Replacements in a minibinder against an Adhaeribacter DUF4907 protein

The target is a DUF4907 domain-containing protein from Adhaeribacter.

Target sequence: MLKTFKSLLLLTFVFSMITGCEGLEKTDKIRSEVLTEVKGKSLVYEMYLTGLDKYRYVYKLAGPQDTTQLFETSFTDASGNYASMELEQTRKGLKIILDRPIEKQTKTVEGVTFELEGTK

Starting binder: EPAYKKTLKKIEKGADEVLEKLKGGKIVPVKIFGFAGKYSEKELKELKKELLKIKKKYLKKGIYISFLFNDNPYRSPGDKNLIVLIKPLPKNQ

All structures and binding outcomes here are computed predictions, and none has been measured.

Problem. In the starting binder, the first template, Val28 rests against target Thr36 and Leu87, Gly34 grazes Asn81 and Tyr82, and Lys87 hydrogen-bonds to the target's Val34 backbone. Is predicted binding diminished in the V28I/G34I/K87E variant?

Solution. Yes, greatly, so the template stays. The variant has no reliable placement on the target, which leaves the responsible replacement unknown.

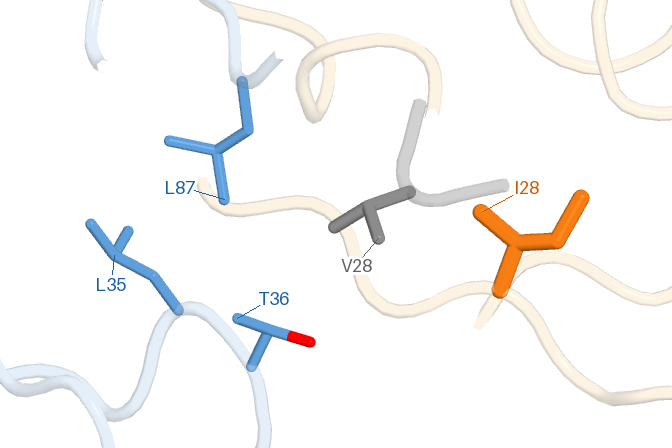
V28I on the earlier pose near target Leu35, Thr36 and Leu87, with the old side chain gray, the new one orange and target residues blue. Each close-up shows one of several predicted models, with close polar atoms joined by dashes; the text goes by what most predictions agree on, which may be fewer bonds.

Problem. Binder Lys31 and Arg75 form salt bridges with target Glu86 and Asp53, respectively, and Leu85 lies against target Glu33. If K31M/R75N/L85D goes in, is the modelled complex more or less stable?

Solution. Less stable, and its geometry is uncertain. Putting a charge where leucine packs beside a target glutamate may contribute.

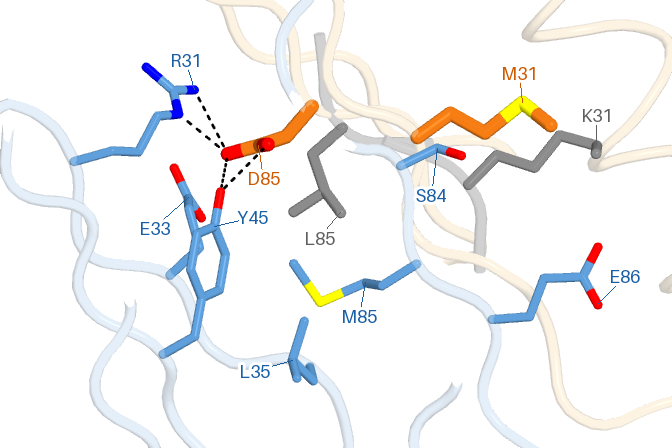
L85D and K31M, with target Arg31, Glu33 and Glu86.

Problem. Binder Phe35 brushes target Asn81, Leu68 brushes Ile30 and Arg31, and loop residue Tyr74 covers target Leu49, Gly51 and Leu52. Does F35Y/L68F/Y74F weaken or strengthen the predicted grip?

Solution. It weakens it. No dependable pose shows whether the added hydroxyl, the removed hydroxyl or the bulk at binder position 68 matters most.

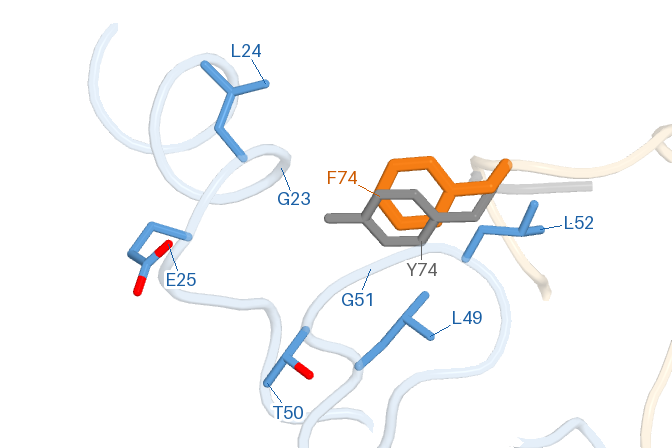
Y74F, with target Leu49, Gly51 and Leu52.

Problem. The step N70K/Y74F/V84T/K87L changes binder Tyr74 and Lys87 again, along with Asn70 and Val84, which lightly touch target Ile30 and Arg31, respectively. Is predicted binding an improvement or a regression over the template?

Solution. A large regression, with no trustworthy pose. One possibility is that binder Lys70 brings an unwelcome positive charge toward target Arg31.

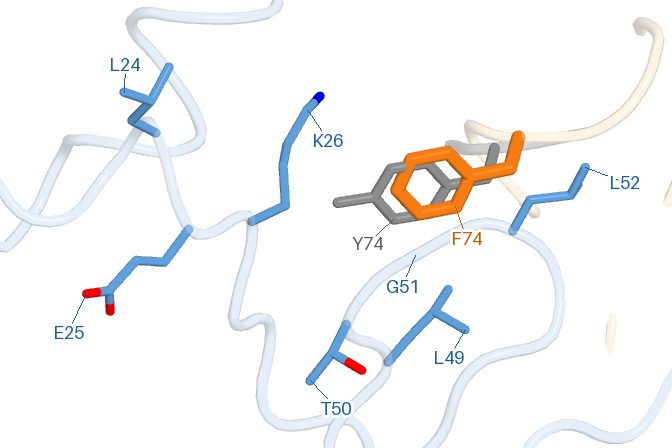
Y74F, with target Glu25, Leu49 and Leu52.

Problem. Binder Ile32, in the first strand, packs against target Tyr45 and Met85, while Val28, Asn70 and Arg75 make the contacts already described. Is predicted binding diminished in the V28I/I32T/N70E/R75K variant?

Solution. No, it is about the same, and the template stays. Binder Ile28 and Lys75 keep their predecessors' partners, as suits conservative replacements. The smaller Thr32 retains only target Met85, while Glu70 settles against target Ile30, perhaps offsetting that loss.

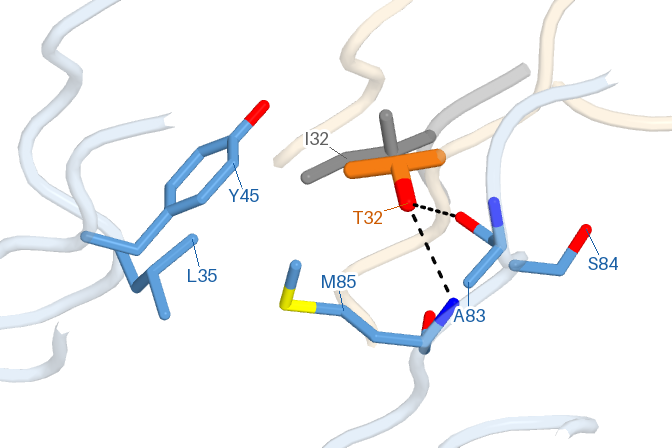
I32T, with target Tyr45 and Met85.

Problem. Binder Phe33 has no steady partner, Gly34 and Phe35 graze target Asn81, and Tyr74 covers the target's Leu49 patch. With F33D/G34I/F35K/Y74K, is the modelled complex more or less stable?

Solution. Much less stable, with no convincing arrangement. Exchanging three aromatic rings for charges could disturb both the binder's fold and its packing on the target.

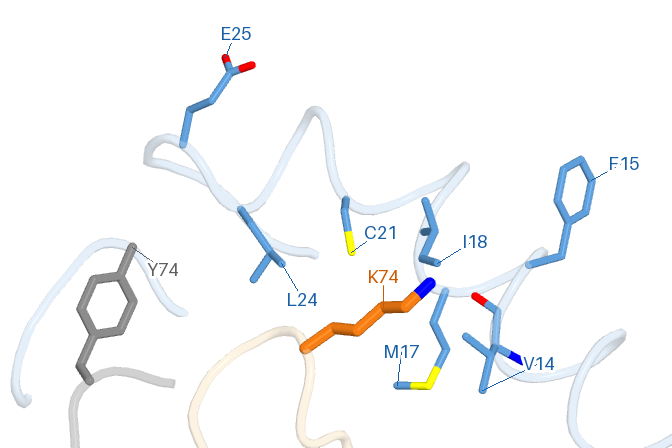
Y74K on the earlier pose, with target Phe15, Ile18 and Leu24.

Problem. Binder Glu17 and Pro29 lack steady contacts, Lys31 pairs with target Glu86, and Leu68 skims target Ile30 and Arg31. Does E17K/P29I/K31F/L68S weaken or strengthen the predicted grip?

Solution. It strengthens it greatly, and this variant becomes the template. Lys17, on the binder's first helix, now pairs with target Glu86 in place of binder Lys21 and Lys31. Ser68 hydrogen-bonds to target Arg31, and binder Lys26 gains bonds to target Glu37 and Gln89. Ile29 and Phe31 only brush the target's Ser84 to Glu86 stretch, but removing proline frees a backbone amide and may help the two strands pair. No replacement can be credited alone.

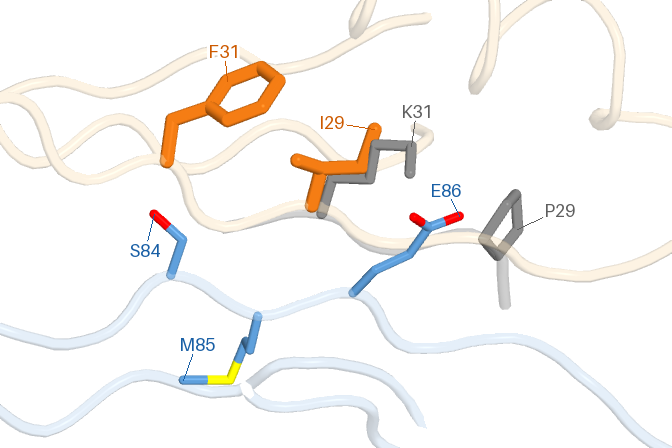
K31F and P29I beside target Ser84, Met85 and Glu86, with the old binder laid onto the new pose.

Problem. Binder Lys26 bonds to target Glu37 and Gln89, Ile29 grazes Met85 and Glu86, and Tyr74 still covers the target's Leu49 patch. In predicted binding, is K26N/I29V/Y74F an improvement or a regression?

Solution. A large regression, and the docking is unresolved. The shorter asparagine may fail to reach the target backbone that lysine holds in this template.

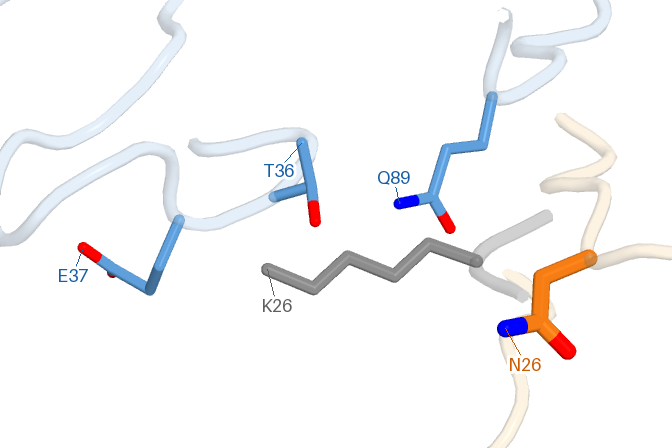
K26N, with target Thr36, Glu37 and Gln89.

Problem. Besides binder Lys26 and Ile29, K26Q/I29L/V30A/P73S alters Val30, which pairs its backbone with target Met85, and Pro73, which leans on target Leu49. Is predicted binding diminished?

Solution. Yes, it is. The binder shifts: Leu29 and Ala30 bond to the backbone of target Leu87, Ser73 bonds to target Asp28, and Gln26 makes only glancing contact. The new bonds may not make up for a smaller side chain at position 30 and a looser loop.

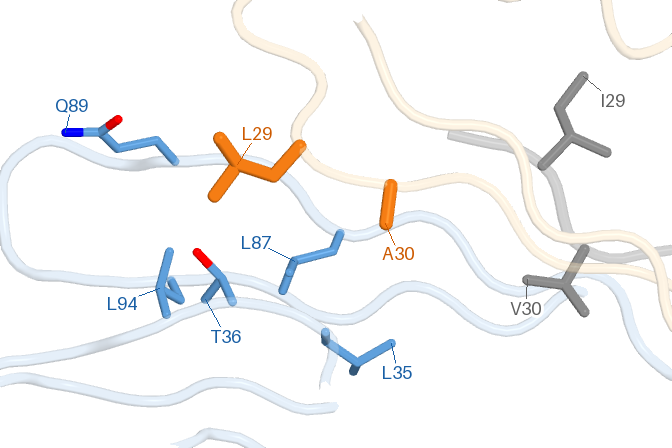
V30A and I29L near target Leu35, Leu87 and Gln89, with the old binder laid onto the new pose.

Problem. Binder Ser68 bonds to target Arg31, Asn70 rests on Ile30, and Arg75 engages target Asp53, Ala78 and Gly80. If S68D/N70Q/R75N goes in, is the modelled complex more or less stable?

Solution. Much less stable. Losing the serine's hydrogen bond or the arginine's salt bridge could matter, but there is no reliable structure to confirm either.

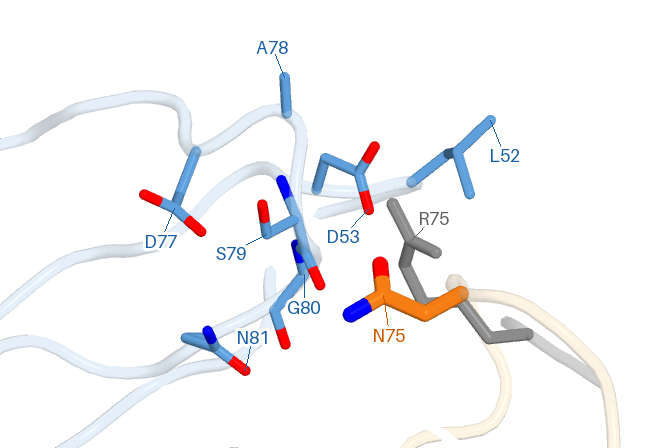
R75N on the earlier pose, with target Asp53, Ala78 and Gly80.

Problem. Binder Lys26 holds target Glu37 and Gln89, while Ile27, Tyr74 and Leu85 lie against target Glu86, the Leu49 patch and Glu33, respectively. Does K26S/I27L/Y74R/L85K weaken or strengthen the predicted grip?

Solution. It weakens it greatly, leaving no credible pose. Both charges have now appeared at binder position 85 in losing variants, hinting that nonpolar packing suits it better.

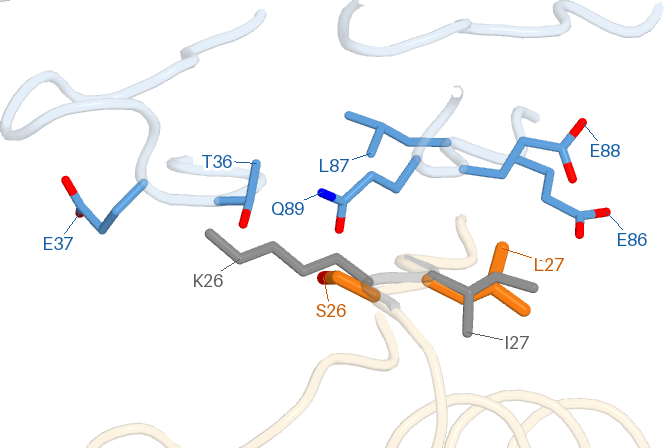
K26S and I27L on the earlier pose, with target Glu37, Glu86 and Gln89.

Problem. Binder Ile32 lies along target Tyr82, Ala83 and Ser84, and Asp71 just reaches Tyr82. With binder Ile27 and Tyr74 also replaced, is I27L/I32L/D71E/Y74F a predicted improvement or regression?

Solution. A regression. Leu27 and Phe74 keep similar packing, but Leu32 moves to target Tyr55 and the Tyr82 backbone, and Glu71 has no partner. The shift costs binder Lys26 its hydrogen bonds, apparently without enough compensation.

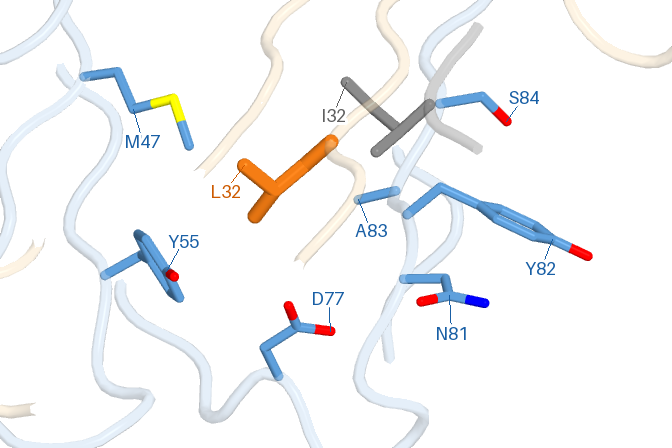
I32L, with target Tyr55, Tyr82 and Ser84.

Problem. Binder Ile27 touches target Glu86, Val28 touches Leu35 and pairs with the Leu87 backbone, and binder Asn81 rests on target Tyr82. Is predicted binding diminished in the I27Y/V28W/N81Q variant?

Solution. Yes, greatly. Yet Tyr27 adds a hydrogen bond to target Glu86, Trp28 reaches target Thr36, Leu87 and Leu94, and Gln81 keeps its partner. The large rings may force the accompanying shift, in which binder Lys26 loses target Glu37, though the contacts do not clearly explain so large a drop.

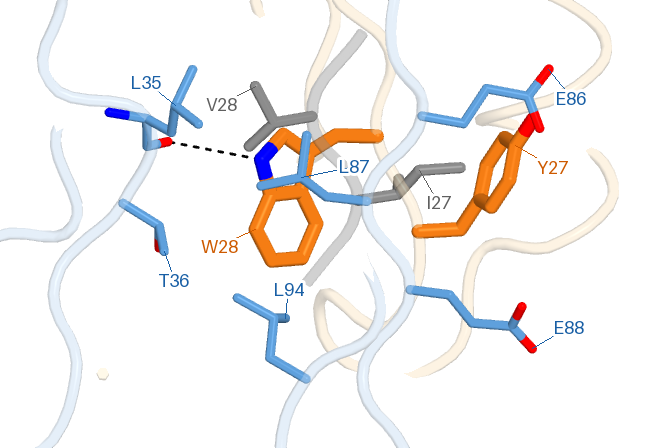
V28W and I27Y, with target Glu86, Leu87 and Leu94.

Problem. Alongside binder Lys26 and Tyr74, K26L/S66N/N72Q/Y74E changes Ser66, which grazes target Arg31, and Asn72, which grazes target Leu49, Tyr55 and Gly80. Is the modelled complex more or less stable?

Solution. Much less stable, with no settled placement. Leucine's side chain cannot hydrogen-bond, and glutamate is a poor match for a leucine-rich patch, so either may contribute.

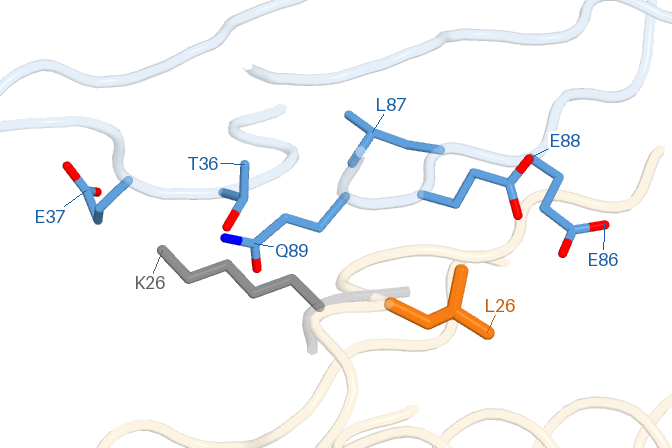
K26L on the earlier pose, with target Glu37 and Gln89.

Problem. Binder Val30, Ser68 and Tyr74 engage target Met85, Arg31 and the Leu49 patch, respectively, and Asp71 skims target Tyr82. Does V30S/S68T/D71Q/Y74F weaken or strengthen the predicted grip?

Solution. It weakens it. In a shifted pose, Ser30 bonds to the backbone of target Leu87 without packing, Thr68 and Gln71 lack steady contacts, and Phe74 keeps only target Leu49. Lost nonpolar packing and the missing bond to Arg31 are plausible causes.

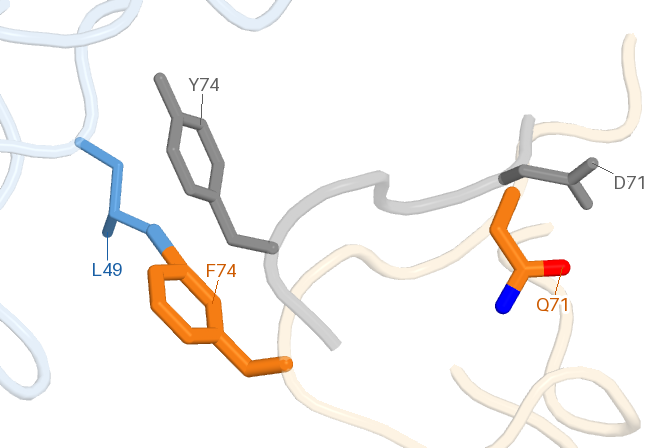
Y74F and D71Q with target Leu49, the old binder laid onto the new pose.

Problem. Binder Asn70, in the second strand, rests on target Ile30, while Gly24 and Ser76 have no steady partners. In predicted binding, is G24K/N70D/S76G an improvement or a regression?

Solution. A large improvement, and it becomes the template. Asp70 forms a salt bridge with target Arg31, while Lys24 and Gly76 stay out of steady contact. The binder shifts, so that its Lys21 pairs with target Glu86 and Glu88, while its Lys17 and Lys26 give up earlier bonds. The new charge pairs probably help, though indirect effects of the other replacements cannot be excluded. Glutamate at position 70 makes no such bridge in the starting template, so length or context may also matter.

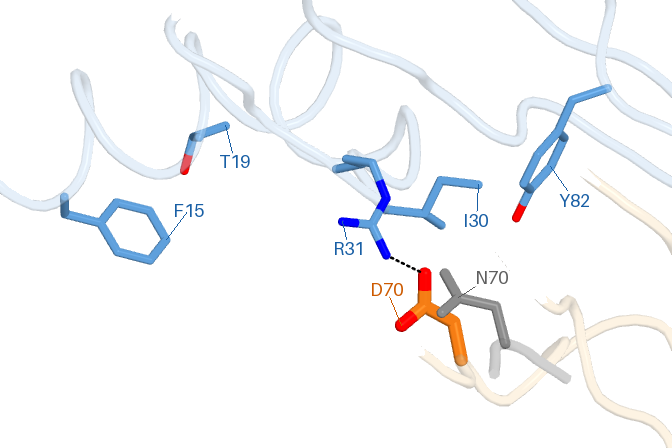
N70D, with target Ile30, Arg31 and Tyr82.

Problem. Binder Phe33 now lies against target Ser84, and Gly34 brushes target Asn81 and Tyr82, while binder Leu47 and Leu89 make no steady contact. Is predicted binding diminished in the F33V/G34A/L47A/L89V variant?

Solution. No, it is enhanced, and all four replacements enter the template. Ala34 packs against target Tyr82, Val33 only grazes Ser84, and Ala47 and Val89 remain without partners. Binder Ile32 and Leu85 gain contact with target Glu33, although Pro73 and Tyr74 lose some packing. Alanine's methyl group may fill a small space beside Tyr82. The larger isoleucine appears there only in losing variants, but neither is tested alone.

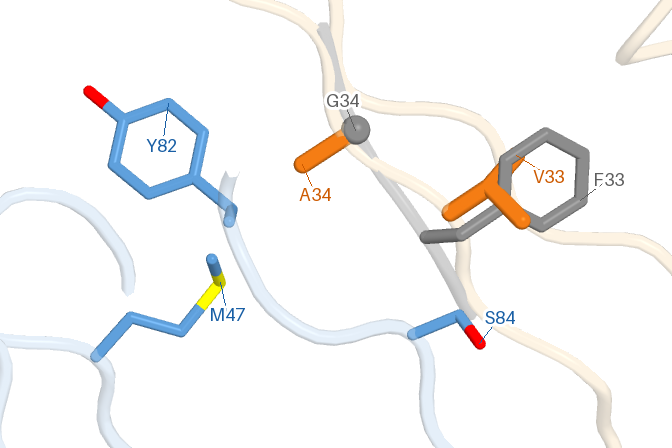
G34A and F33V near target Met47, Tyr82 and Ser84, with the old binder laid onto the new pose.

Problem. Binder Ile32 nestles among target Glu33, Tyr45 and Met85, Tyr74 now hydrogen-bonds to target Asp28, Ile83 leans on target Arg31, and Arg75 is unengaged. With I32M/Y74F/R75E/I83A, is the modelled complex more or less stable?

Solution. Much less stable. Met32 keeps the same contacts and Glu75 makes none, but Phe74, lacking a hydroxyl, leaves Asp28 for target Leu49. Ala83 scarcely reaches Arg31, and binder Ser68 loses its bond to it. These losses seem to outweigh new backbone bonds to target Gly80 and Tyr82.

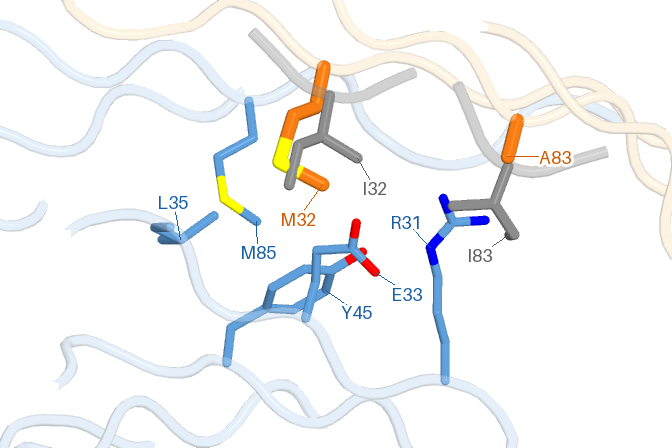
I32M and I83A, with target Arg31, Tyr45 and Met85.

Problem. Binder Ile29 and Val30 pair with the backbone of target Leu87, and Val30 also packs against target Leu35. Binder Ala36 touches target Tyr82, and Tyr64 has no partner. Does I29V/V30K/A36L/Y64F weaken or strengthen the predicted grip?

Solution. It weakens it greatly, so the template stays. The pose shifts, and of the new residues only Val29 holds a contact, with target Leu35. A charged lysine beside two target leucines probably disrupts the strand pairing.

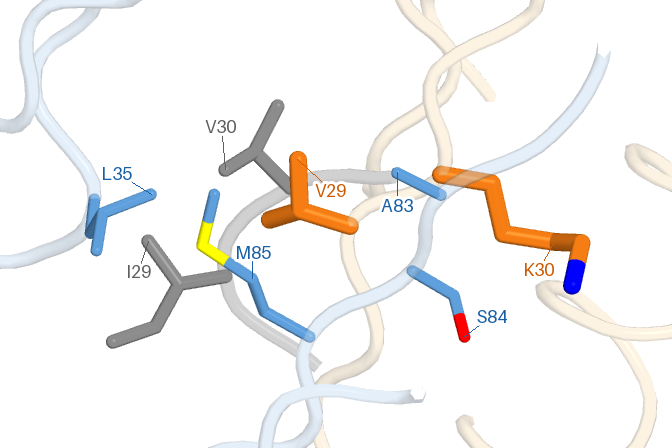
I29V and V30K near target Leu35 and Met85, with the old binder laid onto the new pose.

The best design carries E17K/P29I/K31F/L68S, G24K/N70D/S76G and F33V/G34A/L47A/L89V. It has a confidently modelled interface and is predicted to bind far better than the starting binder.

Final sequence: EPAYKKTLKKIEKGADKVLEKLKKGKIVIVFIVAFAGKYSEKELKEAKKELLKIKKKYLKKGIYISFSFDDNPYRGPGDKNLIVLIKPVPKNQ

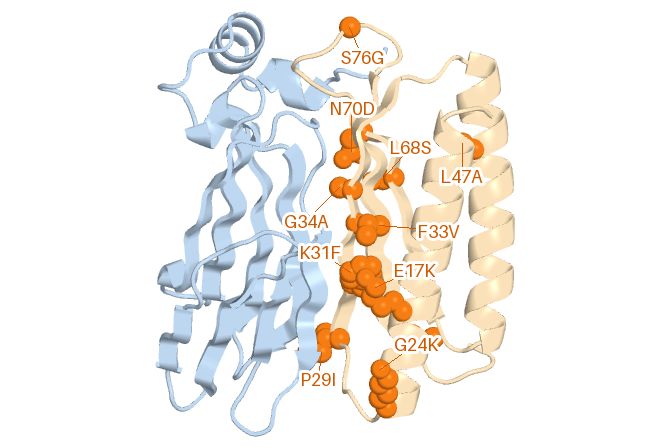
The whole final complex, with the target pale blue, the binder pale orange and side chains that differ from the start as orange spheres.

The predictions favor a binder that pairs its backbone with target Met85, Leu87 and Gln89. Nonpolar binder residues Ile27, Ile29, Val30, Phe31 and Ile32 carry this stretch, while the small Ala34 and Ala36 join binder Asn81 against target Tyr82. They also favor surrounding target Arg31 with a small hydroxyl at binder position 68, a short acid at 70 and a branched nonpolar side chain at 83. Binder Lys21 complements target Glu86 and Glu88, Leu85 packs against target Glu33, and Tyr74 offers target Asp28 a hydrogen bond.

The predictions disfavor small or polar residues at binder position 30, large rings at 27 and 28, a charge at 85, a shortened side chain at 83, and every tested replacement of Tyr74. Because the replacements always come in groups, each preference remains an inference.